# Designing a minibinder against a Novosphingobium glyoxalase-family protein

The target is a glyoxalase/bleomycin resistance/extradiol dioxygenase family protein from Novosphingobium.

Target sequence: MTVKGLDHVNIIAGDLDETARFYGDLLGLRRGETPGTAMGFKGAWLHDASGTPIIHLMAWNDDRHADLNRGSATGSIDHVALACEDFAGTLARCEALGVEHRVNDRKYGDLRQVFVRDPNNVMLELNFAGD

Starting binder sequence: SLSPAEYAGLEAYLREFTRRELREIKARMRRKGDTTPRSLRRQKEILRRMVVYTFAAEGVEPEVIRFINNVAVDVLFN

Predicted starting complex, target first:
């Protein structure tokens, strides 16, 4: 088997701190420094429960990202799916944080999903199997 | 390209960063009870790749990327 799994997703964050707070507050991803600071690049690593930096954030750079729409476009990527736990807690945080969300509650048997957009319009599919 | 002073600063920062991340990896592995050499080697390879790819995504030139990789390898595997 050639592919061993999804390694990470890299997001150009229109507002770095806002984006990192969103993932931290809603999903518990731990923000860490990237080594890019050594060369003046601003960014963040967002770590999952295992400590793996599954999301890399790069701060918007006016020169390098001039051809992109700041905080707005994902091209042909419709969504990013994340395996999650604690469905009820996630909904409570969506409500407390004022995050617009859509829910599929056991639409496909015992499976539940929550759909949210991050501050850069990246659609997140949060999947809760058996929770 | 980088000047010799810039390479020296980059190396010093990367060594400190990589050593700090390795200590955190080891601490986390101990808390989870997974301290086998195979598991540690896997975590070191992940860290090395994430360090390199972070600079690559910013468009850093290949010569500098090779240097960054060599520093990370030295810290993690030597």
């Amino acid at each position: 088997m050639t592919v061993k799994g999804l390694d990470h997703v890299n997001i150009i964050a229109g507002d770095l701190d806002e984006t990192a707070r969103f993932y931290g507050d809603l999903l518990g991803l731990r923000r860490g420094e990237t080594p890019g600071t050594a060369m003046g690049f601003k960014g963040a690593w967002l770590h999952d429960a295992s400590g793996t930096p599954i999301i890399h954030l790069m701060a918007w750079n006016d020169d390098r990202h001039a051809d992109l729409n700041r905080g707005s476009a994902t091209g042909s990527i419709d969504h990013v799916a994340l395996a999650c736990e604690d469905f009820a807690g996630t909904l409570a945080r969506c409500e407390a944080l004022g995050v617009e969300h859509r829910v599929n509650d056991r639409k496909y048997g015992d499976l539940r999903q929550v759909f949210v957009r991050d501050p850069n319009n990246v659609m997140l599919e949060l999947n809760f199997a058996g929770d | 390209s980088l000047s010799p002073a810039e390479y020296a600063g980059l190396e010093a920062y990367l060594r400190e960063f990589t050593r700090r991340e390795l200590r955190e990896i080891k601490a986390r592995m101990r808390r989870k009870g997974d301290t086998t050499p195979r598991s540690l080697r896997r975590q070191k390879e992940i860290l090395r790749r994430m360090v390199v790819y972070t600079f690559a995504a910013e468009g850093v030139e290949p010569e500098v990327i090779r240097f960054i990789n060599n520093v990370a390898v030295d810290v993690l595997f030597n």

All structures here are modelled, and every effect on binding is a computed interface prediction, not a laboratory measurement.

## Round 1: F17->I / L47->I / E58->Y

The starting design is the first incumbent. On binder helix 1, F17 lies against target E33, T34, P35 and W45. On helix 2, L47 touches target W45, while E58 contacts F41 and M58 and forms a salt bridge with R64. The triple mutant is less likely to bind, by the model, so the incumbent stays. I17 keeps only E33 and P35, and I47 moves to P53. Y58 covers F41, M58 and R64 and hydrogen-bonds to the backbone of K42. A likely reason is the lost contact between F17's aromatic ring and W45, though the three mutations cannot be separated.

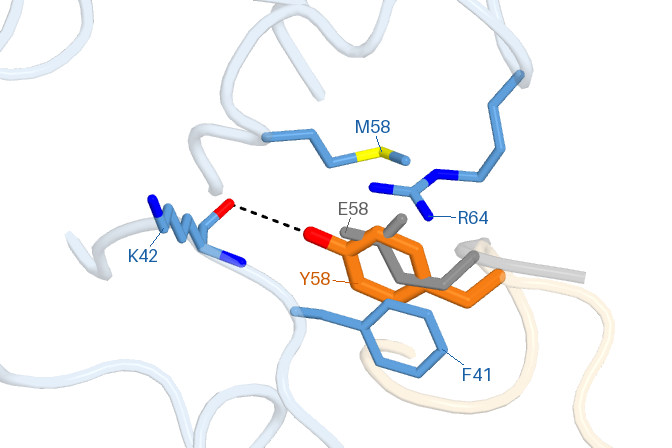
E58->Y, with the old side chain in gray, the new one in orange and target residues F41, K42, M58 and R64 in blue. These views use one predicted model apiece and draw its polar contacts as dashes; the discussion ignores those that don't recur across predictions.

## Round 2: T54->Q / E58->V / V60->W

T54, on helix 2, touches target P35 and hydrogen-bonds to W45. E58 has the F41, M58 and R64 contacts described above, and V60, in the following loop, meets M39 and F41. Predicted binding is greatly reduced, and the incumbent stays. The model no longer places this binder reliably, so the new contacts cannot be read. One plausible factor is that V58 has no charge to pair with R64, but the bulkier residues at 54 and 60 may matter as much.

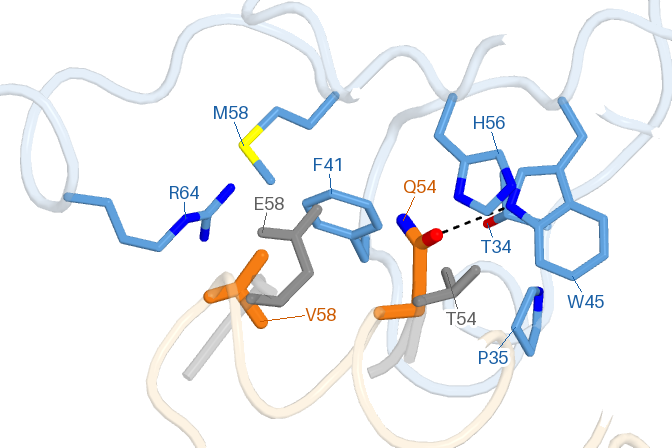
T54->Q and E58->V, drawn with target residues T34, P35, F41, W45, H56, M58 and R64.

## Round 3: Y13->F / R20->N / R28->Q

All three positions are on helix 1. Y13 hydrogen-bonds to target E33 and rests on T37 and A38; R20 forms a salt bridge with E33. R28 lies close to the like-charged R30, touches G51 and hydrogen-bonds to the backbone of S50 and G51. Predicted binding is essentially unchanged, so the incumbent is kept. F13 holds T37 and A38 and adds P35, N20 has no lasting contact, and Q28 makes only marginal contact with A49, S50 and G51. Less repulsion near R30 may offset the lost polar contacts.

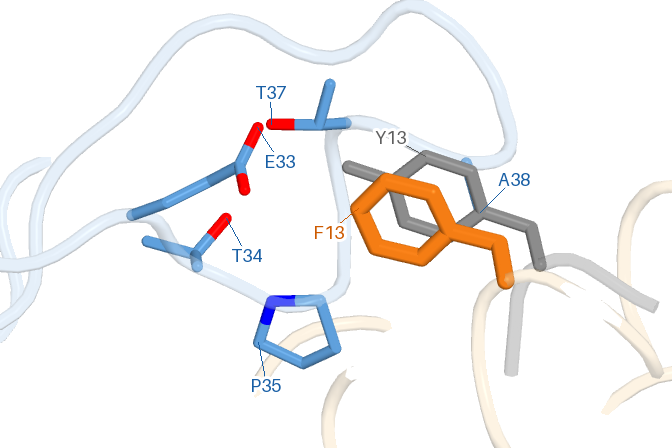
Y13->F beside target residues E33, T34, P35, T37 and A38.

## Round 4: K32->Y / T54->Y

K32, towards the end of helix 1, hydrogen-bonds to the backbone of target A49. T54 is the small helix 2 residue between P35 and W45. The double mutant falls far behind in the prediction, leaving the incumbent in place. Again the model offers no trustworthy placement, so neither tyrosine's contacts can be described. Tyrosine is much larger than threonine, and crowding at position 54 is a reasonable suspicion, but K32->Y could equally be to blame.

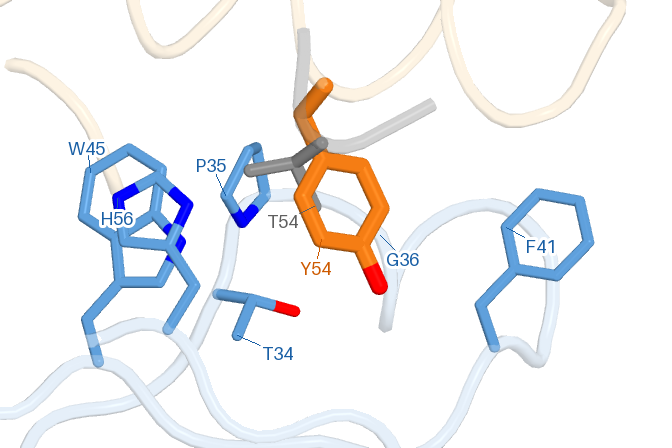
T54->Y, with target residues T34, P35, G36, F41, W45 and H56 shown.

## Round 5: L10->F / R28->H / E58->R

L10, on helix 1, sits against target M39. R28 is the arginine near R30 that bonds to the S50 and G51 backbone, and E58 is the partner of R64. This combination underperforms in silico and is not carried forward. F10 reaches A38 as well as M39, and H28 keeps a hydrogen bond to the S50 backbone. R58 touches F41, M58 and R64 and bonds to the K42 backbone, but now places positive charge beside positive charge. That repulsion probably contributes. Binder L2 and V64 also lose M39, and Y13 loses T37.

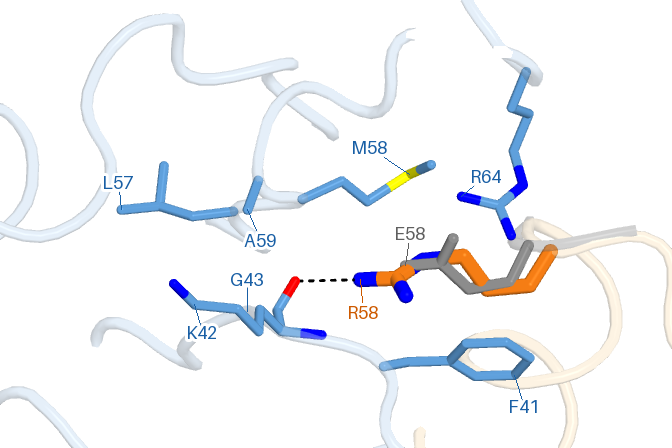
E58->R among target residues F41, K42, G43, L57, M58, A59 and R64.

## Round 6: Y13->F / R28->N / E58->D

Y13 bonds to target E33 and covers T37 and A38. R28 approaches R30 and binds the S50 and G51 backbone, while E58 pairs with R64 and touches F41 and M58. Predicted affinity is lower, and the incumbent remains. F13 rests on P35, T37 and A38, and N28 retains a hydrogen bond to the S50 backbone. D58 keeps only F41. Aspartate has the same charge as glutamate but is shorter, which may explain why the contact with R64 disappears.

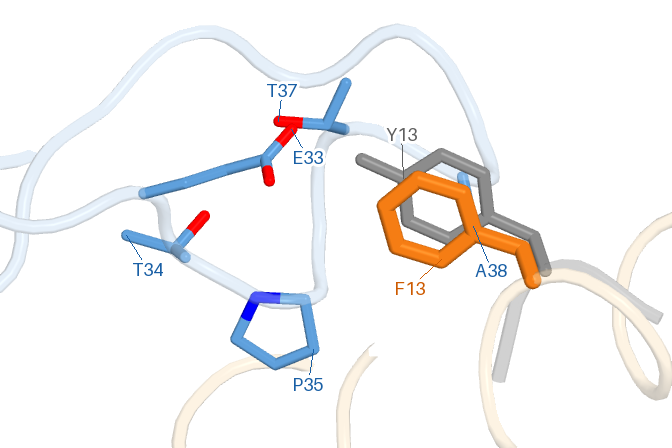
Y13->F, shown with target residues E33, T34, P35, T37 and A38.

## Round 7: L10->F / T54->M / A57->L

L10 touches target M39, and T54 contacts P35 and bonds to W45. A57, on helix 2, makes only slight contact with N10 and M58. The triple mutant is far less likely to bind, by the model, and the incumbent is retained. F10 covers A38 and M39, M54 covers P35 and G36, and L57 meets M58 while its backbone hydrogen-bonds to R64. More greasy contact does not help here. M54 cannot replace threonine's hydrogen bond to W45, and the salt bridge between binder R49 and target D7 is also lost.

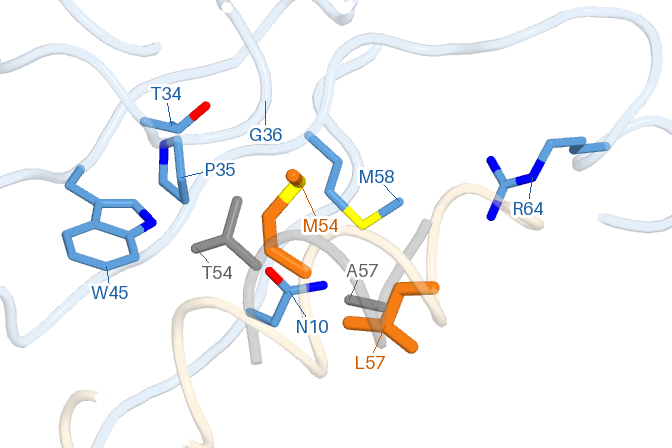
T54->M and A57->L near target residues N10, T34, P35, G36, W45, M58 and R64.

## Round 8: T18->I / K32->R / I46->R

T18 on helix 1 and I46 on helix 2 have no lasting contact with the target, whereas K32 hydrogen-bonds to the backbone of A49. The prediction hardly moves, so the incumbent stays. I18 still touches nothing, R32 has only marginal contact with S50, and R46 now lies against T52. Changes at the rim of the interface would be expected to have small effects, and a new contact with T52 may simply balance the weaker one at position 32.

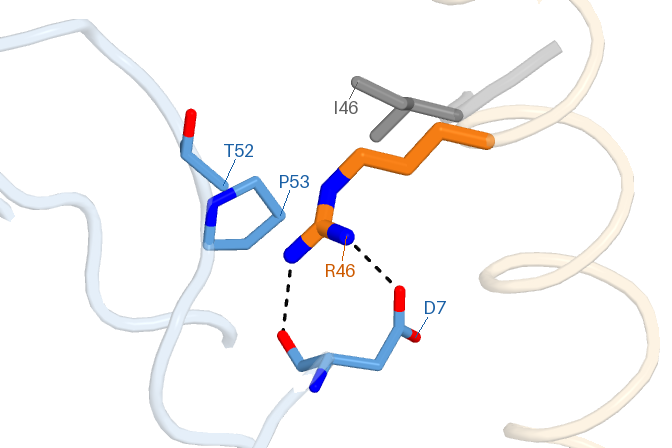
I46->R with target residues D7, T52 and P53.

## Round 9: A5->S / E58->Y

A5, on helix 1, has no lasting target contact. E58 touches F41 and M58 and pairs with R64. The double mutant comes out ahead in the prediction and becomes the new incumbent. S5 still makes no contact, so E58->Y is the likelier source of the gain. Y58 lies against F41, M58 and R64 and hydrogen-bonds to the K42 backbone; its aromatic ring suits this mixed greasy and polar patch. Round 1 had the same tyrosine contacts, which points to F17->I / L47->I as the probable cost there.

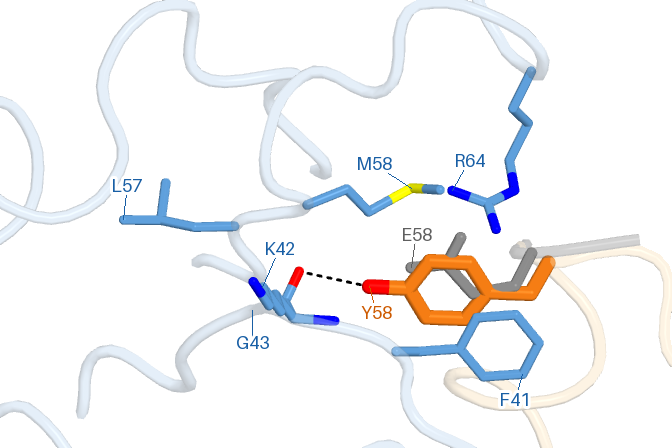
E58->Y beside target residues F41, K42, G43, L57, M58 and R64.

## Round 10: F17->L / M50->L / F55->L

F17 spans target E33, T34, P35 and W45. On helix 2, M50 reaches D7, H8, W45, P53 and H56, and F55 covers P35, G36 and M39. Against the new incumbent, predicted binding drops sharply, so the mutant is set aside. L17 loses W45, L50 loses D7 and H8, and L55 keeps its three neighbors. Binder E21 gains W45 and H47, and L14 gains P35, yet these do not compensate. The loss of two aromatic rings is a likely contributor.

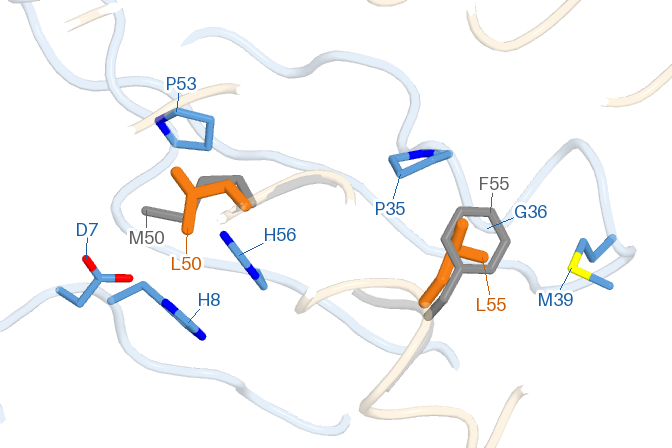
M50->L and F55->L, drawn with target residues D7, H8, P35, G36, M39, P53 and H56.

## Round 11: K32->R / F55->Y

In the incumbent, K32 makes only slight contact with target A49 and S50, and F55 covers P35, G36 and M39. The pair comes out behind in the prediction, and the incumbent holds. R32 hydrogen-bonds to the A49 backbone, while Y55 keeps all three neighbors and adds a bond to the P35 backbone. On contacts alone this should look at least as good. The only recorded loss is binder Y13's touch on T37, so the contacts do not explain the result.

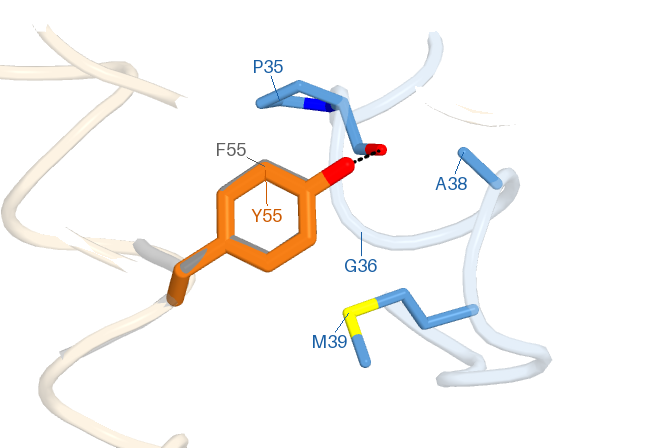
F55->Y with target residues P35, G36, A38 and M39.

## Round 12: R20->K / L47->H / A57->M

R20 forms a salt bridge with target E33, L47 rests on W45, and A57 only grazes N10 and M58. Predicted affinity is lower, so the incumbent is unchanged. K20 keeps the positive charge but has no lasting contact with E33. H47 stays on W45, and M57 gains fuller contact with N10 and M58. Nearby, M50 loses D7 and H8, and T54 loses P35. The larger side chain at position 57 may disturb these neighbors, though the other mutations could contribute.

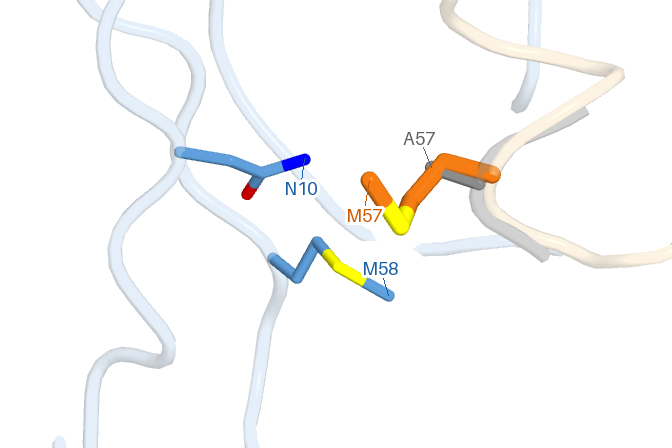
A57->M next to target residues N10 and M58.

## Round 13: F17->H / I46->V / V51->I

F17 lies across target E33, T34, P35 and W45; I46 has slight contact with T52; V51, on helix 2, touches P35. This version is less likely to bind, by the model, and is not adopted. H17 bonds to the E33 backbone and keeps T34, P35 and W45. V46 is as marginal as before, and I51 adds W45 to P35. Since little contact is lost, the contacts give no clear reason, though histidine is more polar than phenylalanine in a largely greasy spot.

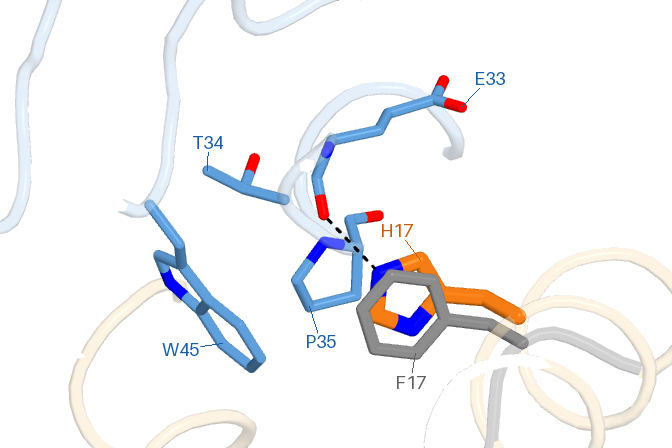
F17->H among target residues E33, T34, P35 and W45.

## Round 14: R49->H / T54->H

R49, on helix 2, forms a salt bridge with target D7. T54 touches P35 and hydrogen-bonds to W45. The double mutant does much worse in silico, and the incumbent stays. H49 has no lasting contact, and H54 covers T34 and P35 without the bond to W45. Binder L47 also loses W45, and M50 loses D7 and H8. Losing the charge pair with D7 is a likely part of the cost, but the two histidines cannot be judged separately.

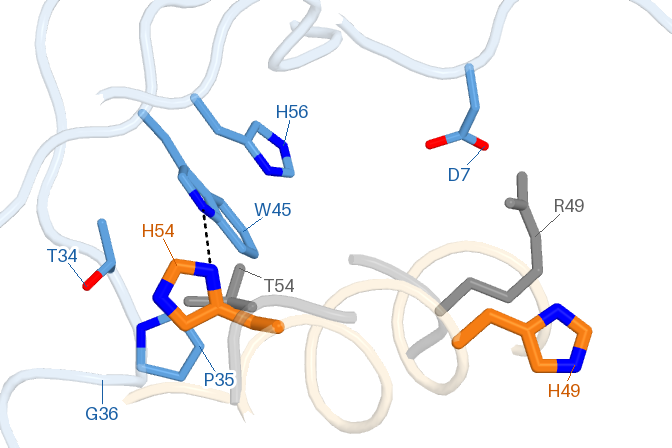
T54->H and R49->H, with target residues D7, T34, P35, G36, W45 and H56 shown.

## Round 15: L2->V / K32->L / M50->I

L2, in the N-terminal loop, makes slight contact with target M39, and K32 does the same with A49 and S50. M50 reaches D7, H8, W45, P53 and H56. Predicted binding is strongly reduced, leaving the incumbent in place. V2 loses the target, L32 grazes only S50, and I50 keeps W45, P53 and H56 but not D7 or H8. Isoleucine is shorter than methionine, which fits the lost reach, and binder Y53 also leaves H8.

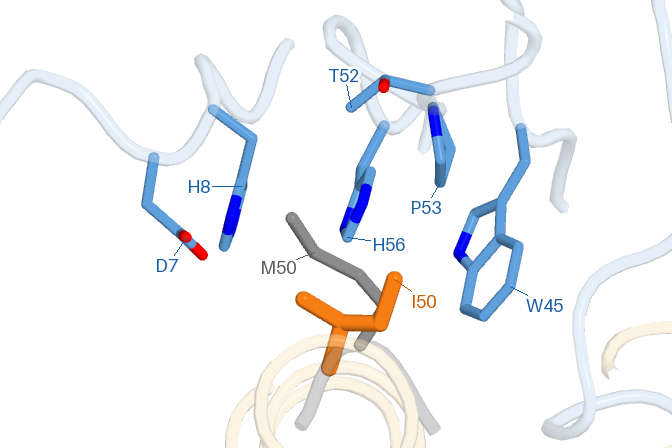
M50->I near target residues D7, H8, W45, T52, P53 and H56.

## Round 16: Y13->H / R28->V / L47->Y

Y13 bonds to target E33 and rests on T37 and A38. R28 sits near R30, touches S50 and G51 and bonds to the S50 backbone. L47 lies against W45. The triple mutant outperforms the incumbent in silico and replaces it. H13 keeps T37 and A38, V28 keeps S50, and Y47 stays on W45. Binder E24 now reaches R30. Removing R28's positive charge probably eases repulsion there, but the gain belongs to all three mutations together.

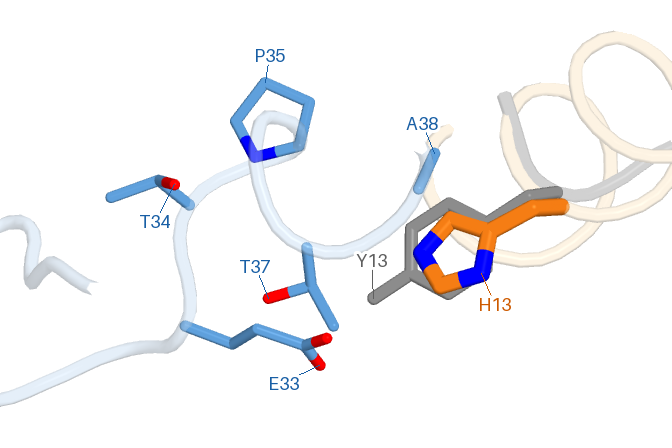
Y13->H with target residues E33, T34, P35, T37 and A38.

## Round 17: L2->F / V51->F / Y58->V

L2 touches target M39, V51 touches P35, and Y58 covers F41, M58 and R64 while bonding to the K42 backbone. Predicted affinity is far lower, and the incumbent from round 16 stands. F2 and F51 keep their old neighbors. V58 holds F41 and R64 but loses M58 and the K42 bond, as valine has neither an aromatic ring nor a polar group. That loss is a plausible cause, although the two added phenylalanines may also crowd the interface.

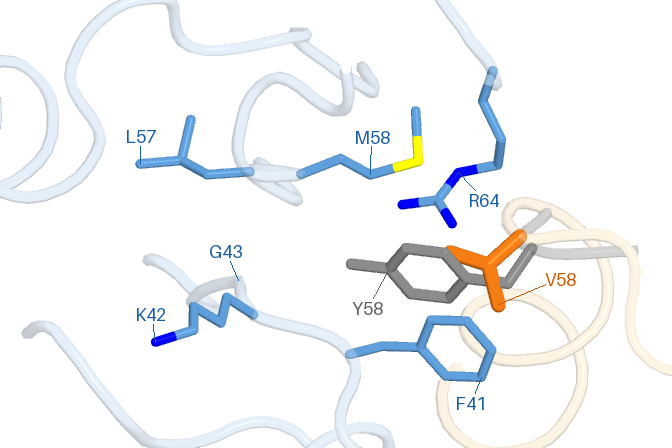
Y58->V beside target residues F41, K42, G43, L57, M58 and R64.

## The final design

The overall best is the round 16 design, which carries A5->S, Y13->H, R28->V, L47->Y and E58->Y. It is predicted to bind far better than the starting design.

Final binder sequence: SLSPSEYAGLEAHLREFTRRELREIKAVMRRKGDTTPRSLRRQKEIYRRMVVYTFAAYGVEPEVIRFINNVAVDVLFN

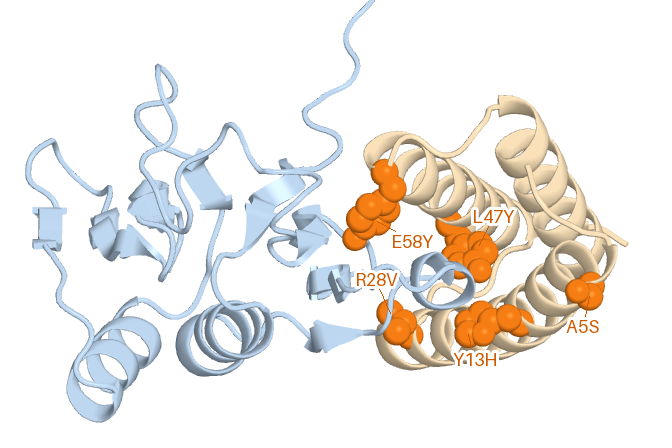
The whole final complex, with the target in pale blue, the binder in pale orange and the changed side chains as orange spheres.

## What this target wants from a binder

The predictions favor a mostly greasy helix 2 with a few well-placed polar groups. Position 58 has the clearest lesson: tyrosine suits target F41, M58, R64 and the K42 backbone, while mutants with valine, arginine or aspartate there all fall behind, always alongside other changes. At position 54, small, polar threonine bonds to W45; glutamine, tyrosine, methionine and histidine each appear in mutants that do far worse.

Around W45 and P35, the predictions favor phenylalanine at 17 and 55, methionine at 50 and valine at 51. Every replacement tried at these positions belongs to a losing combination. Tyrosine at 47 is part of a successful trio, whereas isoleucine and histidine are not. Near M39, leucine at 2 and 10 and valine at 60 are best left alone.

Charge should match the target. Arginine at 49 can pair with D7, and E24 with R30. Positive charge at 28 or 58 faces target arginines and looks unhelpful, although valine at 28 was tested only with histidine at 13 and tyrosine at 47. The pairing of R20 with E33 seems less critical, since one mutant lacking it scores level.

The things to avoid are bulk at 54 or 57, shorter side chains at 50, and the assumption that more contacts mean stronger predicted binding. Rounds 7 and 11 both argue against that. Most of these lessons come from combined mutations, so single changes at 13, 28 and 47 would be the most informative next test.